**Researcher:** The target is the small ribosomal subunit protein uS15 from Cyanophyceae, possibly just one domain of it.

Target sequence: MALLQERKLEIFSEYQKHPTDTGSSDVQVALLTERVNQLTTHLKLHPKDFSSRRSLLKIIGQRKRLLAYVRNQDRAHYKQLIQSLGVRG

Starting minibinder, 94 residues: SDEEFKAYLKKKAKKAGFDPNDPKIKKLIDMTVEDFEEDMEIVKKQLGGDEDDDEYEKLIEALEKEYKVLLLEDLLALLEKLAKKGLVKKKKNQ

In silico complex, binder last:
Amino acid sequence: MALLQERKLEIFSEYQKHPTDTGSSDVQVALLTERVNQLTTHLKLHPKDFSSRRSLLKIIGQRKRLLAYVRNQDRAHYKQLIQSLGVRG
Amino acid sequence: SDEEFKAYLKKKAKKAGFDPNDPKIKKLIDMTVEDFEEDMEIVKKQLGGDEDDDEYEKLIEALEKEYKVLLLEDLLALLEKLAKKGLVKKKKNQ
């Protein structure tokens, strides 16, 4: 189960050229994380906003895939990125 | 309902020319179901709603329905890409 899940993500990484630059990936993950926070706050107040619903779901999948790519390329960098973005505690 | 989503993915994969009984394809379908469950749990926690709130429940139901479609689209796109690289089998008369 866990090996196949990593294999699926590895295949996605091979399939897409972007993002192939780890530094660029840090910026992209940070931007996606900010968008998730904005969209969830917005949806609490405006739950029937169809456009925001769809955007949230796409961004969650995008961020998950991008983080998996970063982990596969450089696990030490991945741990630093996770700490800097979302685990402020 | 996880069985319903799994059956839906199998049916759509079969219509696209992919054998849902192929071990690789079956495992990718299973992972898609697991991704759905994990991702929706994250969404529910981020929204932080009251389960007795009708608007919250309607929002969650809508997000679940919409996300199942997005995950199917991603799965089929992945399968097509893998087939072009010769990593999974696709039937040519479809």
């Amino acid at each position: 189960m866990a090996l196949l899940q990593e294999r699926k993500l590895e295949i996605f990484s091979e399939y897409q050229k972007h993002p192939t630059d780890t530094g660029s990936s840090d910026v992209q993950v940070a931007l996606l994380t900010e968008r998730v926070n904005q969209l969830t706050t917005h949806l609490k107040l405006h739950p029937k906003d169809f456009s925001s619903r769809r955007s949230l779901l796409k961004i969650i999948g995008q961020r998950k895939r991008l983080l998996a790519y970063v982990r596969n390329q450089d696990r030490a960098h991945y741990k630093q990125l996770i700490q800097s973005l979302g685990v402020r505690g | 309902s996880d069985e319903e989503f799994k059956a839906y993915l199998k049916k759509k994969a079969k219509k696209a020319g992919f054998d849902p009984n192929d071990p690789k394809i079956k495992k990718l379908i299973d992972m898609t179901v697991e991704d759905f469950e994990e991702d929706m749990e994250i969404v529910k926690k981020q929204l932080g709603g009251d389960e007795d709130d009708d608007e919250y429940e309607k929002l969650i139901e809508a997000l679940e329905k919409e996300y199942k479609v997005l995950l199917l689209e991603d799965l089929l796109a992945l399968l097509e890409k893998l087939a072009k690289k010769g990593l999974v089998k696709k039937k040519k008369n479809q």

Where does the binder sit?

**Modeller:** On a mostly helical target surface, where hydrophobic Leu57 and Ile60 lie among basic residues such as Arg53 and Lys64, with Thr40 also in reach. The binder presents its second and third helices. All structures and binding outcomes here are computed, not measured. Each mutant is made from the running best, and its replacements carry forward only if it improves on that design.

**Researcher:** Take Asp35→Gln, Asp39→Gln, Leu47→Tyr and Glu66→Val. Both aspartates form salt bridges with target Lys64, Leu47 touches target Thr40, and Glu66 pairs with target Arg53. Does the modelled complex tighten or loosen?

**Modeller:** It loosens greatly, and the binder cannot be placed reliably. Removing three acids that face basic residues is a plausible cause, though the tyrosine's effect cannot be separated.

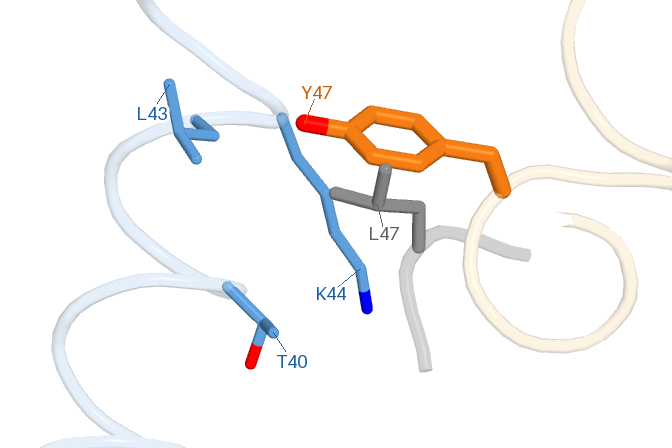
Leu47→Tyr, overlaid on the earlier pose, with the old side chain gray, the new one orange, and target Thr40, Leu43 and Lys44 blue. These views use one predicted model apiece and draw its polar contacts as dashes; a bond that most other predictions lack is treated as absent in the text.

**Researcher:** Binder Asp74, in the third helix, has no lasting target contact. Is Asp74→Pro predicted to bind more strongly?

**Modeller:** No, it appears comparable. Proline makes no lasting contact either, while binder Glu55 gains one with target Pro47. Proline often disrupts helices, but this spot seems tolerant.

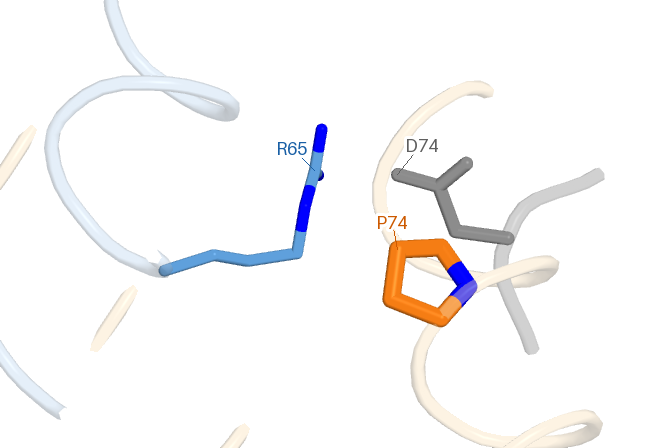
Asp74→Pro, shown with target Arg65.

**Researcher:** Next come Lys27→Arg, Leu47→Gln and Leu59→Ile. Lys27 is outside the interface, Leu47 meets target Thr40, and Leu59 rests on target Pro47 and Arg53. Would this be a step backward?

**Modeller:** Yes, predicted binding worsens sharply, with no dependable pose. Making one contacting leucine polar and reshaping the other may spoil the packing.

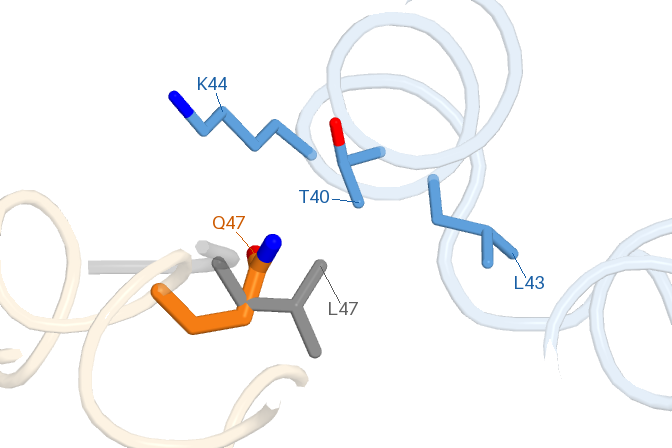
Leu47→Gln, overlaid on the earlier pose, with target Thr40, Leu43 and Lys44.

**Researcher:** Binder Tyr67, in the third helix, lies against target Leu57. How does Tyr67→Ala change affinity?

**Modeller:** It is predicted to raise it greatly, making this the running best. Alanine still touches Leu57, and other contacts appear: binder Ile42 with target Ile60, binder Leu47 with target Lys44, and a salt bridge from binder Glu66 to target Arg54. The rigid ring may have kept both helices from settling.

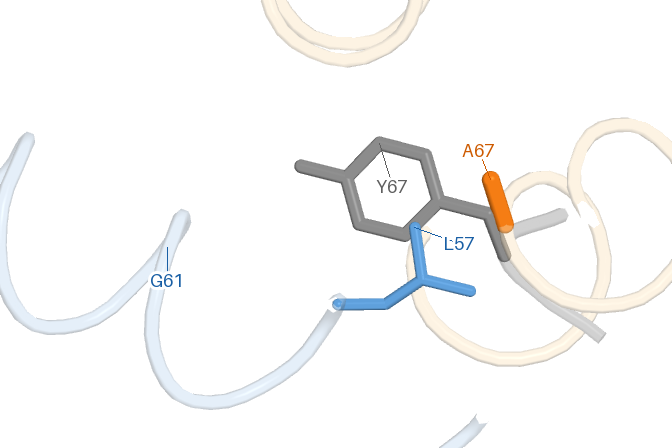
Tyr67→Ala, with target Leu57 and Gly61.

**Researcher:** Now Thr32→Asp, Glu41→Ala, Ile42→Ala and Gln46→Leu, all in the second helix. Thr32 has no steady partner. Glu41 touches target Arg88, Ile42 target Ile60 and Lys64, and Gln46 target Val36 and Thr40. Does binding improve?

**Modeller:** No, it is predicted to be much worse, and the pose shifts. Binder Asp32 pairs with target Lys8, and Leu46 keeps the packing and adds a backbone hydrogen bond to target Lys44. But both alanines lose contact, and binder Leu47 leaves Lys44. Losing the isoleucine's hydrophobic bulk may contribute.

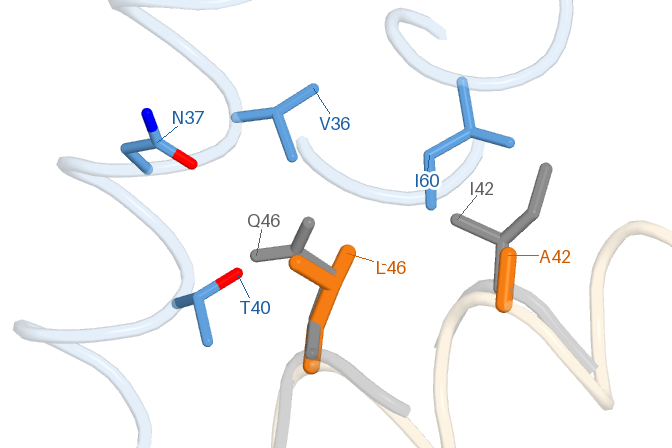
Gln46→Leu and Ile42→Ala, with the old binder overlaid on the new pose, and target Val36, Asn37, Thr40 and Ile60.

**Researcher:** Consider Glu38→Arg, Glu41→Tyr and Glu66→Lys. These glutamates meet target Lys64, Arg88 and Arg54, respectively. Does the mutant hold on as well as the running best?

**Modeller:** No, far less well in the prediction, which finds no convincing placement. Two salt-bridging acids become positive, so repulsion from this basic surface is a likely reason.

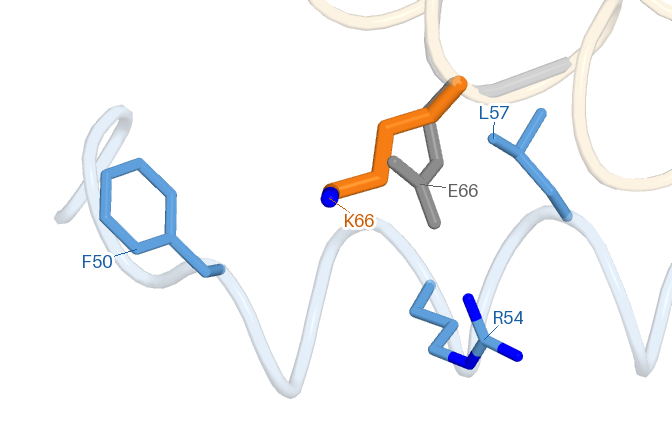
Glu66→Lys, overlaid on the earlier pose, with target Phe50, Arg54 and Leu57.

**Researcher:** What about Gln46→Leu, Ala67→Tyr and Lys91→Leu? Gln46 touches target Val36 and Thr40, Ala67 touches target Leu57, and Lys91 is an unengaged loop residue. Is the modelled complex tighter or looser?

**Modeller:** Looser. Leu46 only grazes the target. Tyr67 still meets Leu57, but the contacts that came with alanine disappear, and binder Glu66 returns to target Arg53. That pattern suggests the ring interferes again.

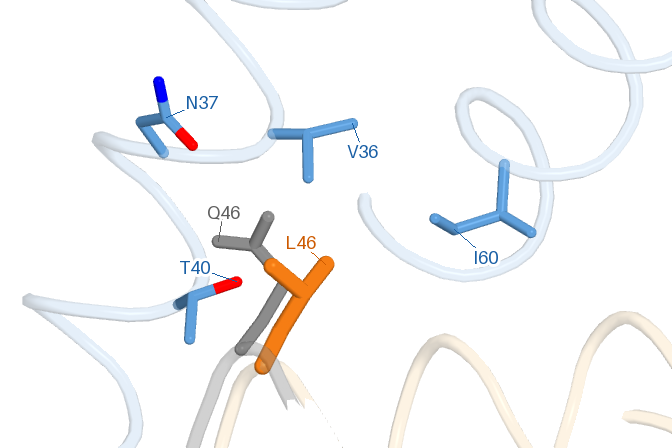
Gln46→Leu, with target Val36, Asn37, Thr40 and Ile60.

**Researcher:** Is Glu41→Ala alone predicted to bind more strongly? It trims the side chain resting on target Arg88.

**Modeller:** No, it appears comparable. The Arg88 contact goes, so it probably contributes little.

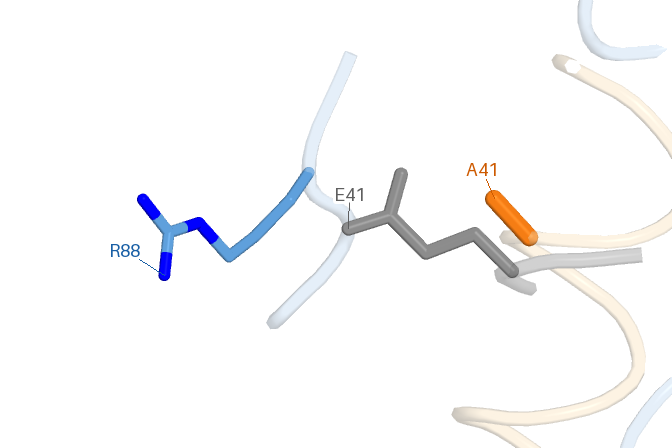
Glu41→Ala, with target Arg88.

**Researcher:** Combine Glu41→Ala, Asp50→Gly and Ala67→Tyr. Glu41 and Ala67 touch target Arg88 and Leu57, respectively, while loop residue Asp50 has no steady partner. Is that a step backward?

**Modeller:** Yes, a large one in the model. Of the new residues, only Tyr67 keeps a contact, with Leu57. Binder Glu66 gains target Arg53, but binder Ile42, Gln46 and Leu47 lose their packing on target Ile60, Thr40 and Lys44. Since Glu41→Ala alone is neutral, suspicion falls on the tyrosine, perhaps with added flexibility from glycine.

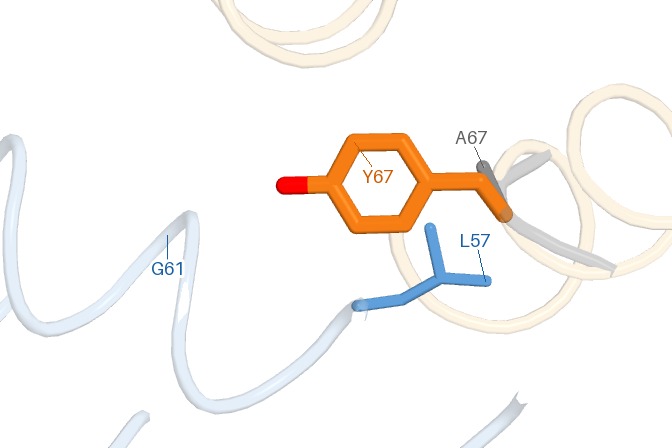
Ala67→Tyr, with the old binder overlaid on the new pose, and target Leu57 and Gly61.

**Researcher:** Next are Glu41→Gln, Val43→Leu and Lys45→Ser. Glu41 touches target Arg88, which Lys45 just brushes, and Val43 skims target Leu56, Leu57 and Ile60. What happens to affinity?

**Modeller:** It is expected to stay about the same. Binder Leu43 reaches far enough to pack against target Leu56 and Ile60, while Gln41 and Ser45 make no lasting contact. The extra packing brings no clear net gain.

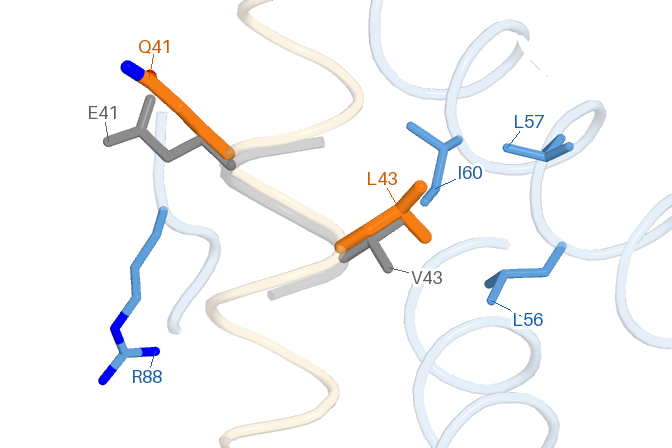
Val43→Leu and Glu41→Gln, with target Leu56, Leu57, Ile60 and Arg88.

**Researcher:** Do Lys45→Ala, Leu47→Glu, Leu59→Tyr and Leu63→Thr improve binding? Lys45 brushes target Arg88, and Leu47 touches target Thr40 and Lys44. Leu59 covers target Leu43, Pro47 and Arg53, and Leu63 target Arg53 and Leu57.

**Modeller:** No, computed binding is worse. Ala45 has no partner, Glu47 scarcely reaches target Lys44, and Tyr59 lies on target Leu43 and Lys44. Thr63 keeps target Leu57 and hydrogen-bonds to Arg53. The new contacts apparently do not repay the loss of three leucines.

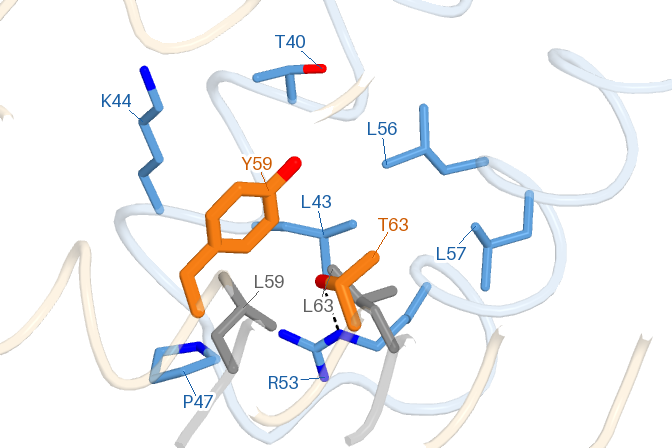
Leu59→Tyr and Leu63→Thr, with target residues including Leu43, Lys44, Pro47, Arg53 and Leu57.

**Researcher:** Binder Ile42 sits against target Ile60 and Lys64. Does Ile42→Met hold on as well?

**Modeller:** No, it is predicted to hold less well. Methionine keeps Ile60 but loses Lys64. Both side chains are hydrophobic, so isoleucine's stiffer, branched shape may be what suits this spot.

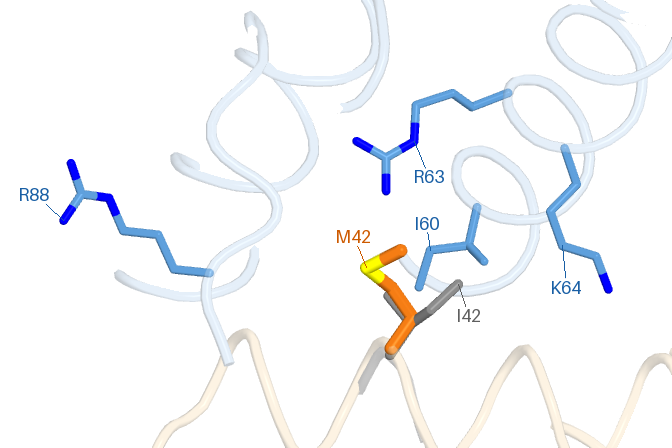
Ile42→Met, with target Ile60, Arg63, Lys64 and Arg88.

**Researcher:** Binder Glu66 pairs with target Arg54 and touches target Leu57. Does Glu66→Lys alone tighten or loosen the modelled complex?

**Modeller:** It loosens it. Lysine packs against both residues but brings its positive charge close to Arg54, probably turning attraction into repulsion.

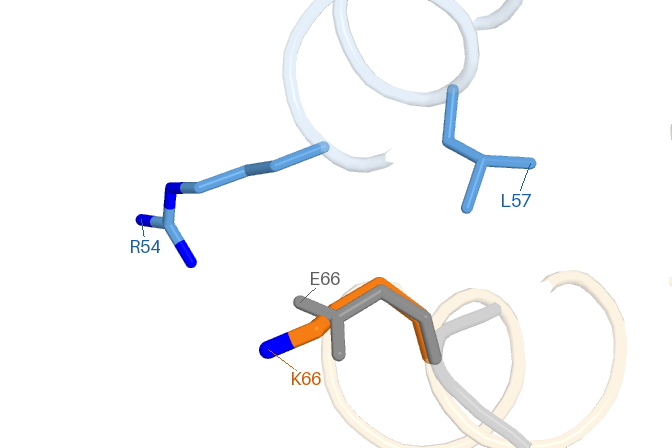
Glu66→Lys, with target Arg54 and Leu57.

**Researcher:** Take Glu51→Asp, Ala67→Tyr and Lys91→Leu. Ala67 touches target Leu57, and the other two are loop residues without steady contacts. Is stronger binding predicted?

**Modeller:** No, it appears much weaker. Tyr67 touches Leu57 and the loop positions remain unengaged. Binder Val43 gains target Ile60 as binder Ile42 loses it, and binder Glu66 trades target Arg54 and Leu57 for Arg53. Each mutant restoring tyrosine loses that Ile42 contact, which implicates the ring.

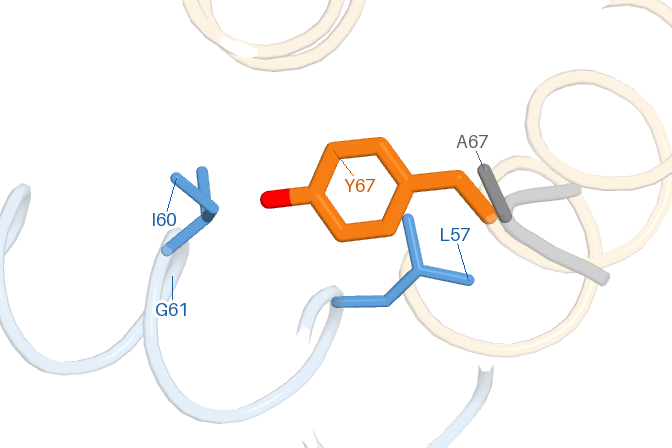
Ala67→Tyr, with target Leu57, Ile60 and Gly61.

**Researcher:** Would Asp35→Ser, Leu47→Pro and Leu63→Ala set the binder back? Asp35 pairs with target Lys64, Leu47 touches target Thr40 and Lys44, and Leu63 touches target Arg53 and Leu57.

**Modeller:** Yes, predicted binding falls steeply, and the pose becomes uncertain. A lost charge, a proline in a helix and reduced hydrophobic packing could each contribute.

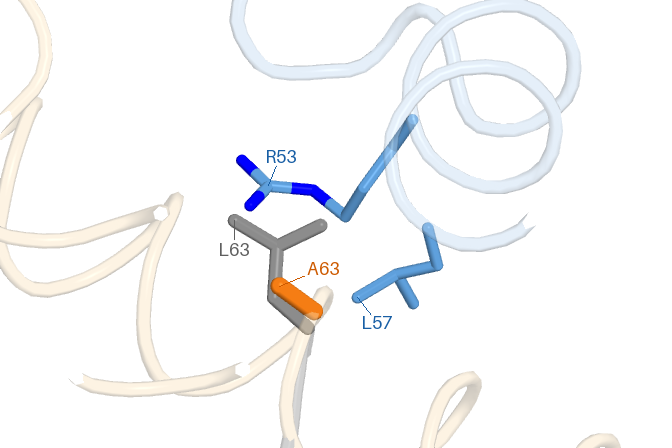
Leu63→Ala, with target Arg53 and Leu57.

**Researcher:** Now Glu38→Asp, Tyr56→Ile, Ala62→Glu and Leu70→Met. Glu38 pairs with target Lys64, and Tyr56 has no steady contact. Ala62 touches target Arg53, and Leu70 target Arg54, Leu57 and Lys58. How does affinity change?

**Modeller:** It is predicted to rise, and all four join Ala67 in the running best. Asp38 keeps its salt bridge, Ile56 reaches target Lys44, Glu62 pairs with target Arg53, and Met70 rests on target Leu57 and Lys58. Binder Glu66 also switches to Arg53, and binder Gln46 hydrogen-bonds to target Thr40. Better charge matching around Arg53 may help, but no replacement can be credited alone.

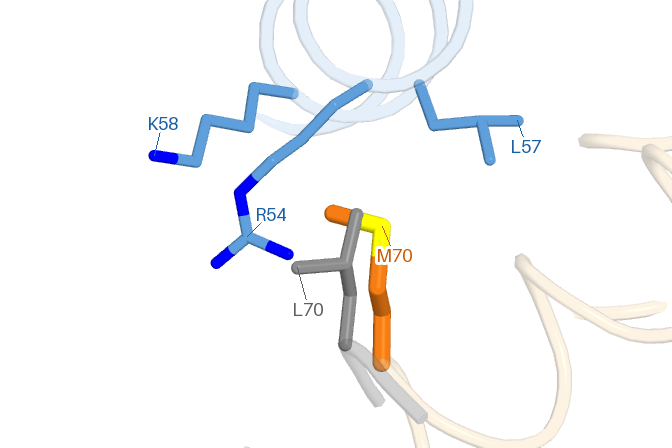
Leu70→Met, with target Arg54, Leu57 and Lys58.

**Researcher:** Do Gln46→Leu, Leu87→Lys and Val88→Ile improve binding? Gln46 touches target Val36 and hydrogen-bonds to target Asn37 and Thr40. The other two are loop residues outside the interface.

**Modeller:** No, the prediction is roughly neutral. Leu46 keeps only Val36, and the loop positions stay unengaged. The hydrogen bonds may add little net stability, since forming them means giving up bonds to water.

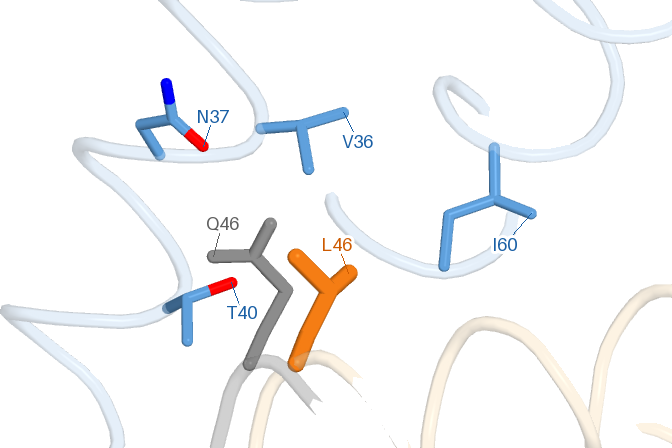
Gln46→Leu, shown with target Val36, Asn37, Thr40 and Ile60.

**Researcher:** Consider Asp39→Glu, Leu47→Phe and Ala67→Arg. Asp39 touches target Ile60 and pairs with target Lys64, Leu47 meets target Thr40 and Lys44, and Ala67 meets target Leu57. Does this hold on as well?

**Modeller:** Yes, and even better in the model, so all three enter the running best. Phe47 spreads across target Thr40, Leu43, Lys44 and Leu56. Glu39 keeps Ile60 but loses the salt bridge, and Arg67 touches Leu57 while approaching the like-charged target Arg65. The broader phenylalanine packing may outweigh those costs, though its effect is not isolated. Position 67 evidently need not be tiny, perhaps because arginine can bend where a ring cannot.

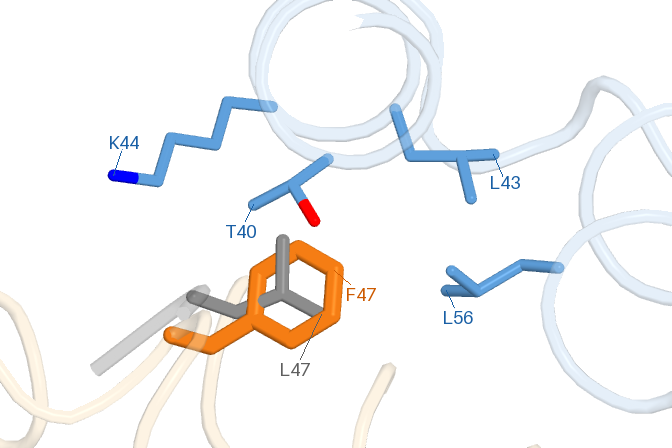
Leu47→Phe, with target Thr40, Leu43, Lys44 and Leu56.

**Researcher:** Binder Glu73, in the third helix, has no lasting target contact. Does Glu73→Asp tighten or loosen the complex?

**Modeller:** Neither, as modelled binding is about unchanged. Asp73 also stays unengaged. Binder Glu66 gives up its salt bridge with target Arg53 and gains packing on target Leu57, apparently at little cost.

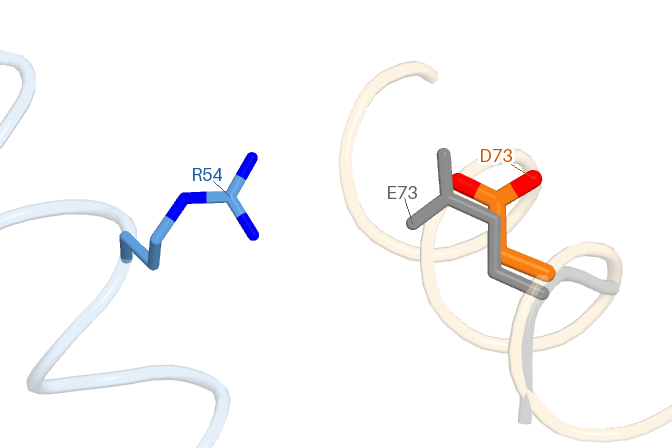
Glu73→Asp, with target Arg54.

**Researcher:** Which design is best overall?

**Modeller:** The one carrying Glu38→Asp, Asp39→Glu, Leu47→Phe, Tyr56→Ile, Ala62→Glu, Tyr67→Arg and Leu70→Met. It is predicted to bind far better than the start, with a confidently modelled interface.

Its sequence: SDEEFKAYLKKKAKKAGFDPNDPKIKKLIDMTVEDFEDEMEIVKKQFGGDEDDDEIEKLIEELEKERKVMLLEDLLALLEKLAKKGLVKKKKNQ

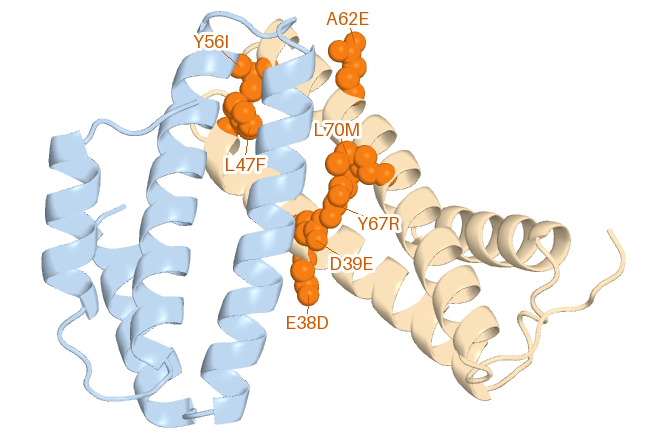
The whole final complex, with the target pale blue, the binder pale orange, and side chains that differ from the start as orange spheres.

**Researcher:** So what does this target want from a binder?

**Modeller:** The predictions favor hydrophobic packing bordered by acids. On the binder's second helix, they favor branched Ile42 against target Ile60, and a large hydrophobic residue such as Phe47 against target Thr40, Leu43, Lys44 and Leu56. On the third, hydrophobic Leu59, Leu63 and Met70 cover the target's stretch from Arg53 to Lys58. Around these, binder Asp35 and Asp38 pair with target Lys64, binder Asp50 with target Lys44, and binder Glu62 and Glu66 with target Arg53. Binder Gln46 supplies hydrogen bonds but seems replaceable, and positions 41, 73 and 74 tolerate the single changes tried.

The clearest things to avoid in the binder are tyrosine at 67, where alanine or arginine appears in better designs, lysine at 66 and methionine at 42. Less directly, the combined replacements argue against removing the acids that face target Lys64, or putting polar, small or helix-breaking residues in place of the contacting leucines.